Tuning a nanobody against a halobacterial growth inhibitor

The starting design is a nanobody that rests all three CDR loops against strands and loops of its target, a growth inhibitor from Halobacteria.

Target sequence: MEPERGDVVRSHDPFKLGTEKQRPWLIVSNETHPFDGEQFLAVAVSTKQYDRSLPLRSDVWEVGGVPCESFVSPWAVHSPRREDLIAWQGRVTESFIERVIDELKRYLG

Starting design: QVQLVESGGALVQPGGSLRLSCAASGFISSRHADRWYRQAPGKEREWVAGINSGGNYTKYEDSVKGRFTISRDDARNTVYLQMNSLKPEDTAVYYCAKVEYGSRGSKTTYWGQGTQVTVSS

Folding the sequences together gives this model.
């Protein structure tokens, strides 16, 4: 699998111990990542809405979607490896990924 | 190069069922979507159904919801369209397509040759 920034991919959920459940992740890293192609930066997609979550409405998808109402958590950062990625869910619009990255930047100073 | 071959089209009575297959050969990246289209005589080709390459998100044109099901079999590199409760209005040539998404939003669409479905008594 060769994901790019703006892609939503499924992977195992590192935040839920003792389960094999998959979670969608939104890829936020670009080709300047020192291990691009093998490792990525991603933010969590959840069916729970938290304060400052960004909703994944139908209008933010270029292609694909999610079966259940879902939200991006820009603070929930993970570094998935290519080997842990299971499936490509789709791709969000450039404007949406820019919003997500802007929110993430707020939390990093 | 990607090649798609549809099969399974036939003449059926109203209320009947068919399963169409779209067998693929050649390499395509995991960043793709599979789609079925149809074209009735004298009409424009219209989208019918889609599925992502991960197989967990499907979408249907309103007139076929609840009657048609798109699915994938990755081991056979084949996409299916199960068509139930067929109506004369479903008569058309059915085409499968794969849309491969490249960098910076570029995309390439691969088409099959089509398979005829005829629903009449």

Numbering runs sequentially along each chain, not by an antibody scheme. In CDR1, binder R31 forms salt bridges with target E4 and D7 and lies against E4 and W88, close to the like charge of target R91. In CDR2, binder N52 hydrogen-bonds to the backbone of target Q89, binder N56 bonds to target R10 and Q89, and binder Y57 covers target G64, G65 and V66. In CDR3, binder Y101 leans on target V63 and W88, and binder S103 hydrogen-bonds to target E4.

All structures and outcomes here come from computation, not from experiment. Every mutation is in the binder and is made on the best design so far, called the parent.

Is G54I a predicted improvement over the parent? No, it is a step backward. Binder G54, in CDR2, only grazes target R10, A87 and W88, and with isoleucine the complex cannot be modelled reliably. A branched side chain may not fit, or the loop may need glycine's flexibility.

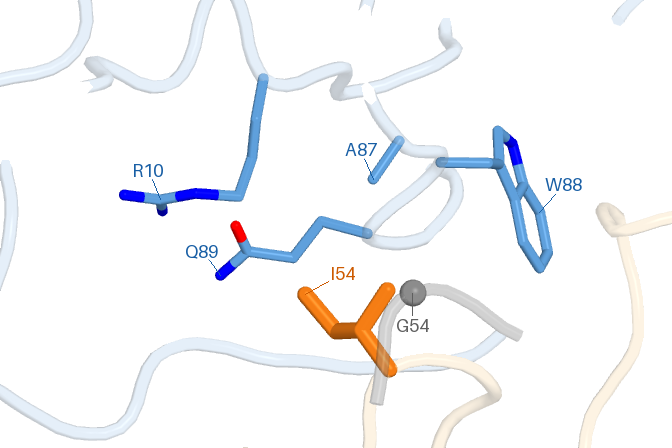
G54I beside target R10, A87, W88 and Q89, with the old side chain in gray, the new one in orange and target residues in blue. Here and below, any dashes link polar atoms that lie close in one sampled model; only those that persist from model to model count as bonds in the text.

Is Y57H expected to be a stronger binder? No, a weaker one. Tyrosine lies across target G64, G65 and V66, whereas the histidine design has no dependable placement. Glycines leave their backbone exposed to a flat ring, and the smaller, more polar histidine probably covers it less well.

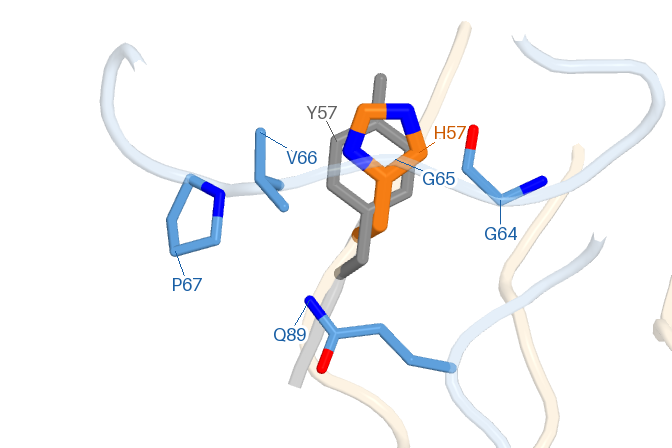
Y57H beside the target loop from G64 to P67.

Is Y57A predicted to be better, worse or the same as the parent? Worse. Alanine removes the ring that covers target G64 to V66, and no convincing binding arrangement emerges. A methyl group is presumably too short to take its place.

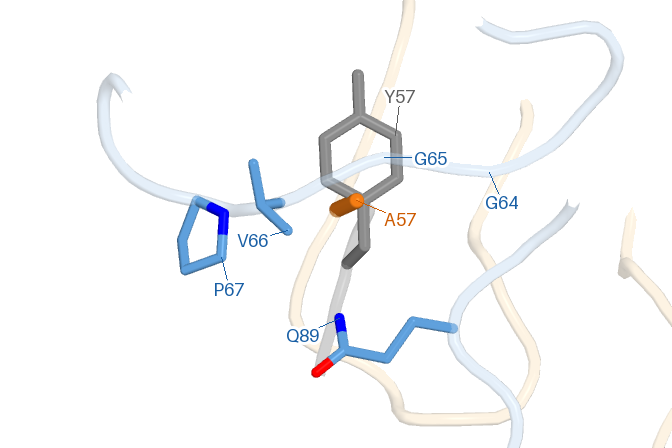
Y57A with target G64, G65, V66 and P67.

Does Y101P improve on the parent's predicted binding? No, it sets it back. Binder Y101 meets target V63 and W88, while the proline design's contacts are uncertain. Proline has little reach and restricts the backbone, either of which could keep CDR3 off this hydrophobic patch.

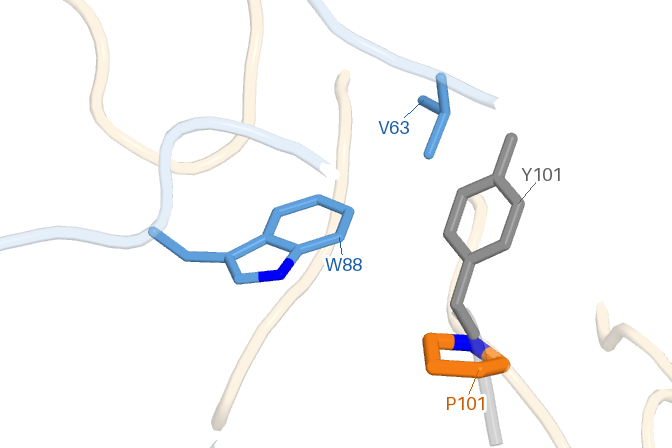
Y101P, laid onto the parent's pose, with target V63 and W88.

Is G54M computed to bind more strongly? No, more weakly. Glycine's light touch on target R10, A87 and W88 gives way to an uncertain complex. Since flexible methionine loses as branched isoleucine does, the difficulty seems to go beyond branching.

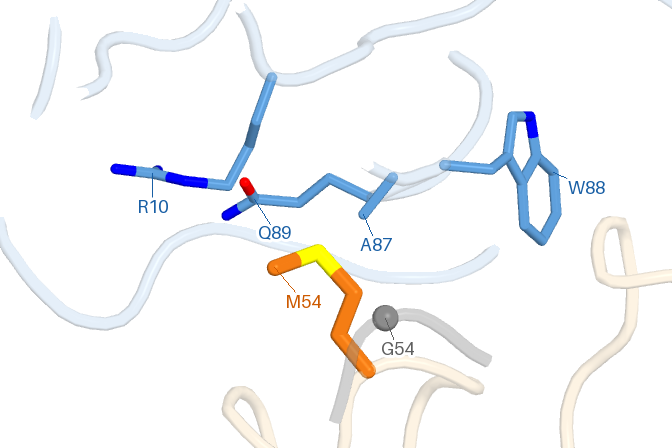
G54M near target R10, A87, W88 and Q89.

Does N56H come out better, worse or the same in the prediction? Worse. Binder N56 rests against target R10 and hydrogen-bonds to it and to Q89, but the histidine design cannot be placed with confidence. The bulkier ring may be unable to reproduce the amide's bonding geometry.

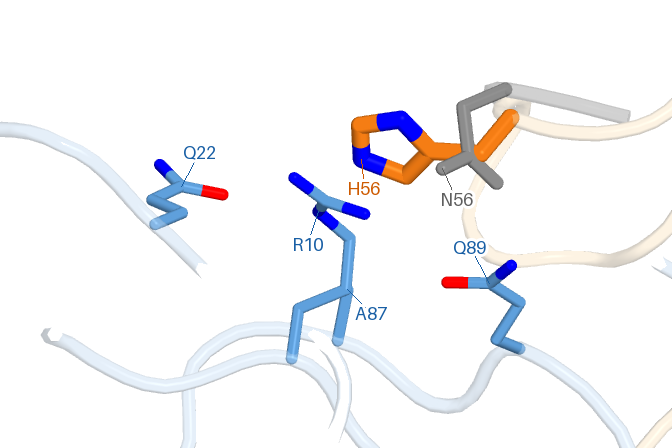
N56H with target R10, Q22, A87 and Q89.

Is A33M a predicted improvement over the parent? Yes, a large one. In CDR1, alanine hardly reaches target V63, whereas methionine settles against V63, G64 and W88. Its long nonpolar chain probably fills unused space at the hydrophobic patch. Binder R31 and N52 also gain hydrogen bonds to the backbones of target E2 and W88, respectively. This design becomes the parent.

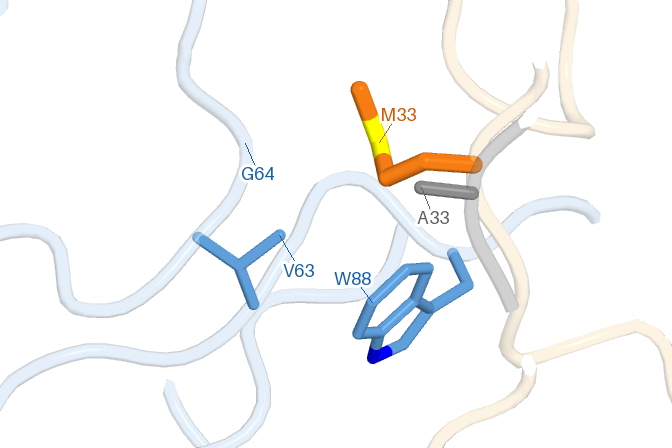
A33M with target V63, G64 and W88.

Is R31G expected to be a stronger binder? No, a far weaker one. Glycine removes the side chain that pairs with target E4 and D7 and lies against W88, at a position that also bonds to the target E2 backbone. No reliable complex remains, suggesting that these interactions outweigh any repulsion from target R91.

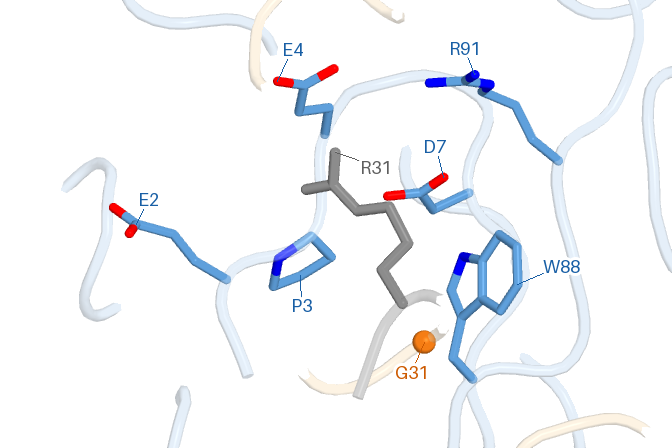
R31G, laid onto the parent's pose, with target E2, E4, D7, W88 and R91.

Is G54D+Y57N predicted to be better, worse or the same? Much worse. Aspartate puts a charge where glycine skims target A87 and W88, and asparagine replaces the ring over target G64 to V66. The new contacts are unresolved. Both positions have already proved sensitive, so the loss cannot be assigned to either.

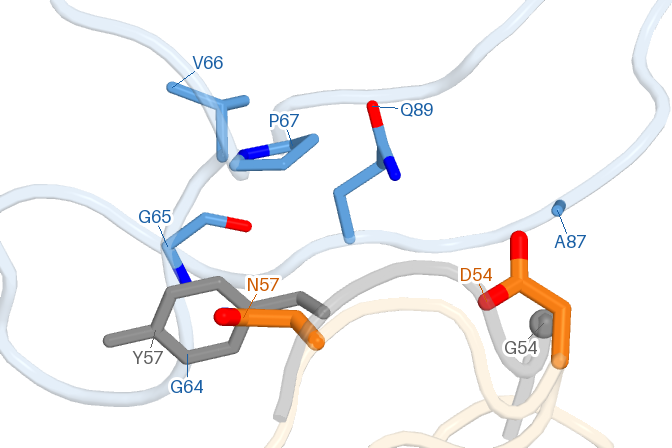
G54D+Y57N with target G64 to P67, A87 and Q89.

Does N56D+G105P improve predicted binding? No, it is a long step backward. In the parent, binder N56 bonds to target Q89 and binder G105, in CDR3, brushes target R91. The mutant has no trustworthy placement. Aspartate lacks the amide's hydrogen-bond donor and proline stiffens the loop, and either could be responsible.

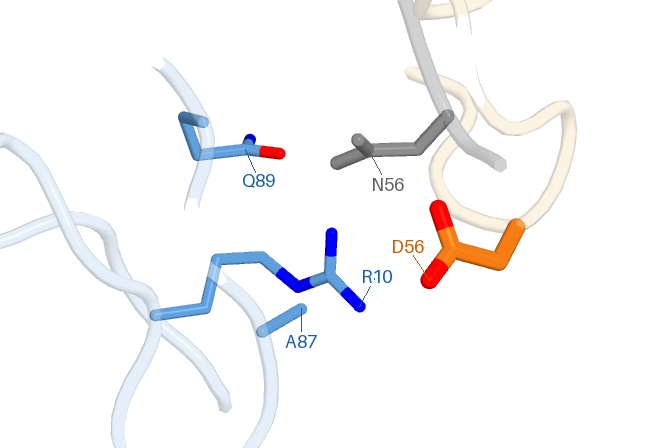
N56D with target R10, A87 and Q89.

Is S103Y modelled as a stronger binder? No, a weaker one. In this parent, serine makes only marginal contact with target E4, and tyrosine does no more despite its size. Binder R31 also loses its bond to the target E2 backbone, but the contacts do not clearly explain the decline.

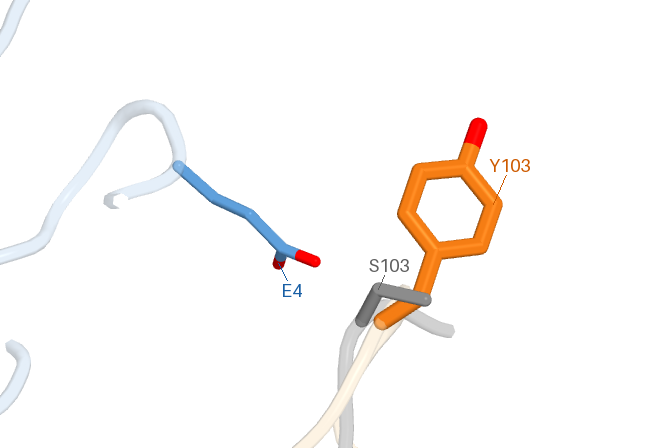
S103Y beside target E4.

Is R31F better, worse or the same for predicted binding? Far worse. Phenylalanine could in principle stack on target W88, but it cannot replace arginine's salt bridges to target E4 and D7, and the design finds no credible fit. Bulk alone appears insufficient here.

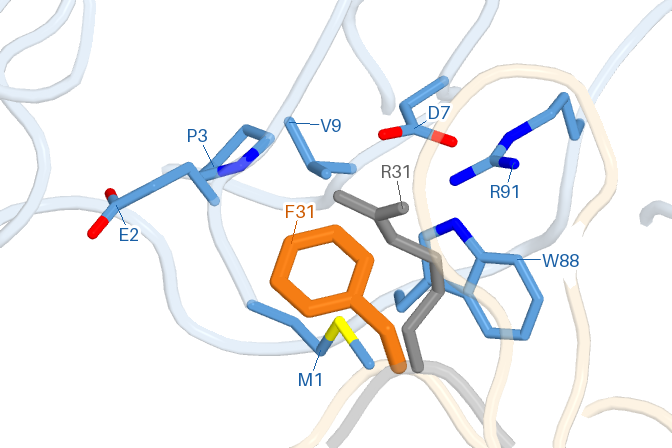
R31F with target M1 to P3, D7, W88 and R91.

Is Y101L a predicted improvement over the parent? Yes, it is. Leucine keeps tyrosine's contacts with target V63 and W88 and also lies against target R91. Binder N52 gains a bond to the target Q89 backbone, while binder R31 loses its bond to target E2. A compact aliphatic side chain may suit this patch better than a long polar-tipped ring. Y101L joins A33M in the parent.

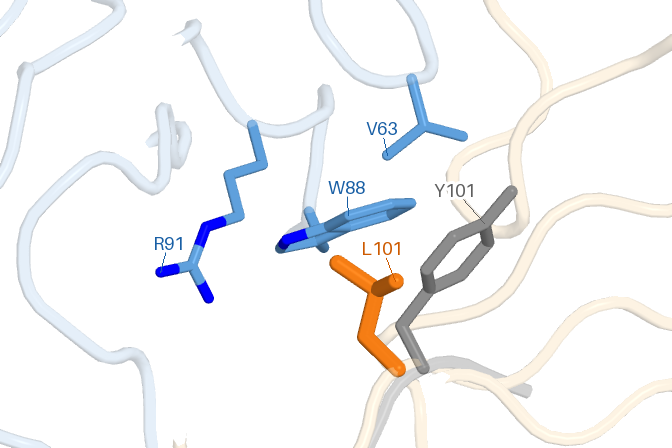
Y101L with target V63, W88 and R91.

Is Y57T expected to bind more strongly? No, much more weakly. With threonine replacing the tyrosine over target G64 to V66, the binder's position becomes uncertain. Threonine has a hydroxyl too, but probably lacks the reach and flat surface that this loop needs.

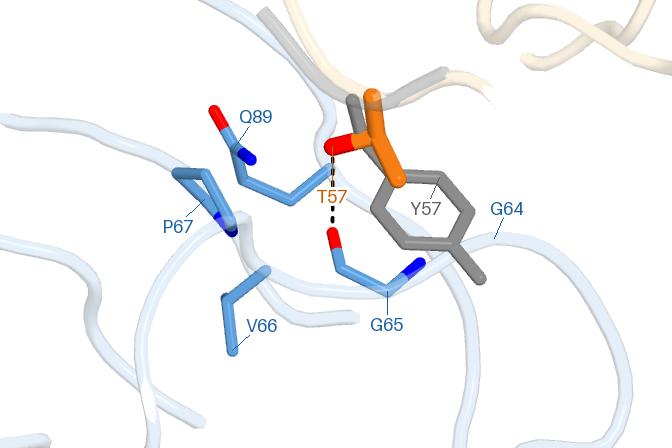
Y57T beside target G64 to P67 and Q89.

Is L101I+S103R predicted to be better, worse or the same? Better. Isoleucine stays against target V63 and W88 but gives up leucine's packing with R91. Arginine only skims target E4, to which serine hydrogen-bonds in this parent. These contacts do not explain the gain. A positive charge near E4 might help, as might isoleucine's shape, but neither mutation is tested alone. Both pass into the parent.

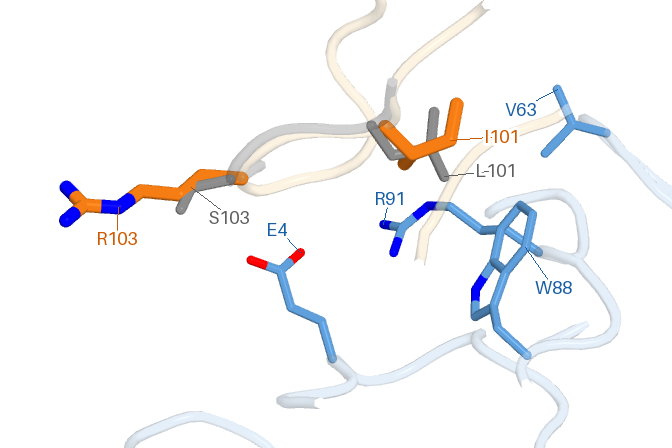
L101I+S103R with target E4, V63, W88 and R91.

Does Y57G improve on the parent in the prediction? No, it falls far behind. Tyrosine's coverage of target G64 to V66 shrinks to a faint contact with G65. Binder N52 gains a bond to the target G65 backbone and packing against Q89, and binder G54 forms a backbone-to-backbone bond with target W88. These additions apparently cannot make up for the ring.

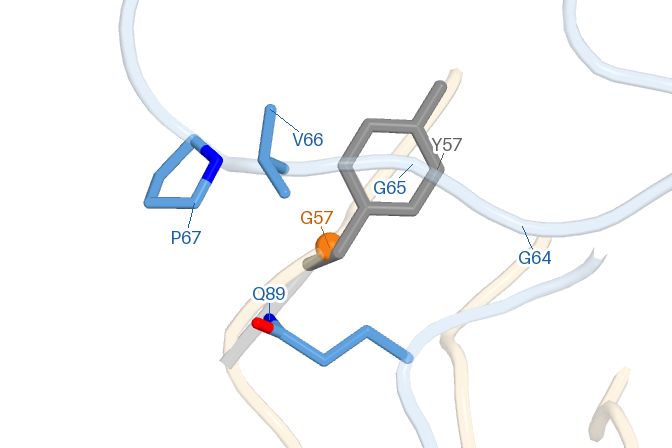
Y57G with target G64, G65, V66 and Q89.

Is H32M computed to be a stronger binder? No, a much weaker one. Histidine and methionine alike scarcely meet target W88 from this CDR1 position. However, binder R31 loses its salt bridge to target E4, and binder N52 loses its bond to the target Q89 backbone. Histidine may therefore act indirectly, by holding the binding loops in shape.

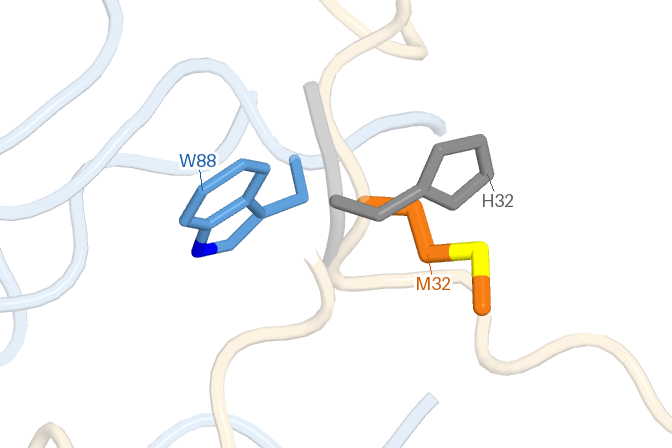
H32M beside target W88.

Is R31F+N56D better, worse or the same for predicted binding? Far worse. The pair removes the arginine that bridges to target E4 and D7 and the amide that bonds to target Q89, leaving no dependable complex. R31F is already very damaging alone in an earlier parent, so this says little about N56D.

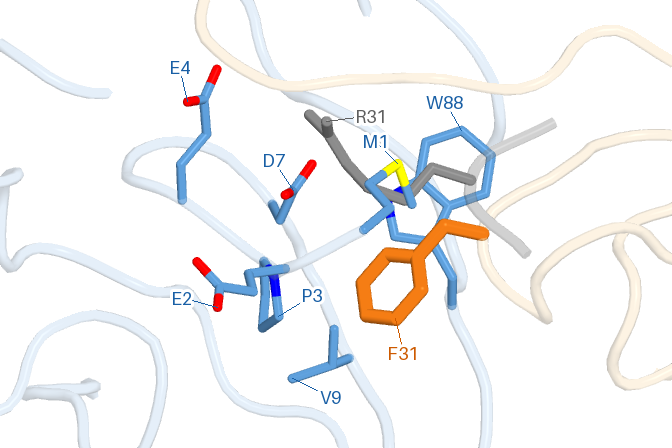
R31F with target E2, E4, D7 and W88.

The best design overall is A33M+Y101I+S103R. It is predicted to bind far better than the start, with moderate confidence in the modelled interface.

Final design: QVQLVESGGALVQPGGSLRLSCAASGFISSRHMDRWYRQAPGKEREWVAGINSGGNYTKYEDSVKGRFTISRDDARNTVYLQMNSLKPEDTAVYYCAKVEIGRRGSKTTYWGQGTQVTVSS

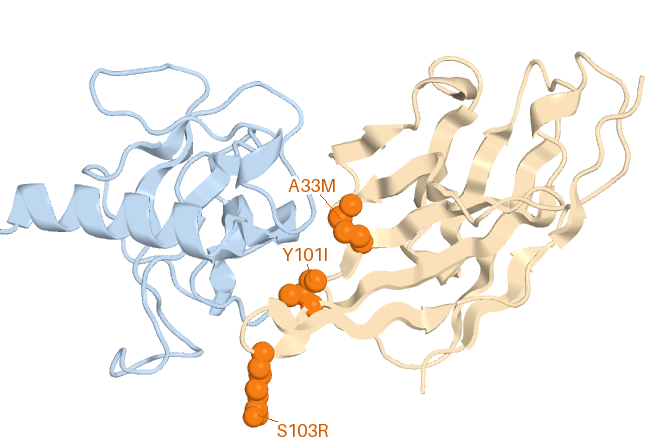
The whole final complex, with the target in pale blue, the binder in pale orange and side chains that differ from the start as orange spheres.

The predictions favor a binder that covers target V63 and W88 with nonpolar side chains: methionine at binder position 33 and leucine or isoleucine at 101. They favor arginine at binder 31 to pair with target E4 and D7, and tyrosine at binder 57 to lie across target G64 to V66. Binder N52 and N56 supply hydrogen bonds to target Q89, and the backbone of binder R104 bonds to target E4. Arginine at binder 103 is supported only in combination with I101.

In the binder, the predictions argue against removing the charge at 31, shrinking the side chain at 57, adding bulk at G54, and placing histidine at 56, proline at 101 or tyrosine at 103. They also favor keeping H32, which, like G54, seems to matter despite having almost no contact with the target.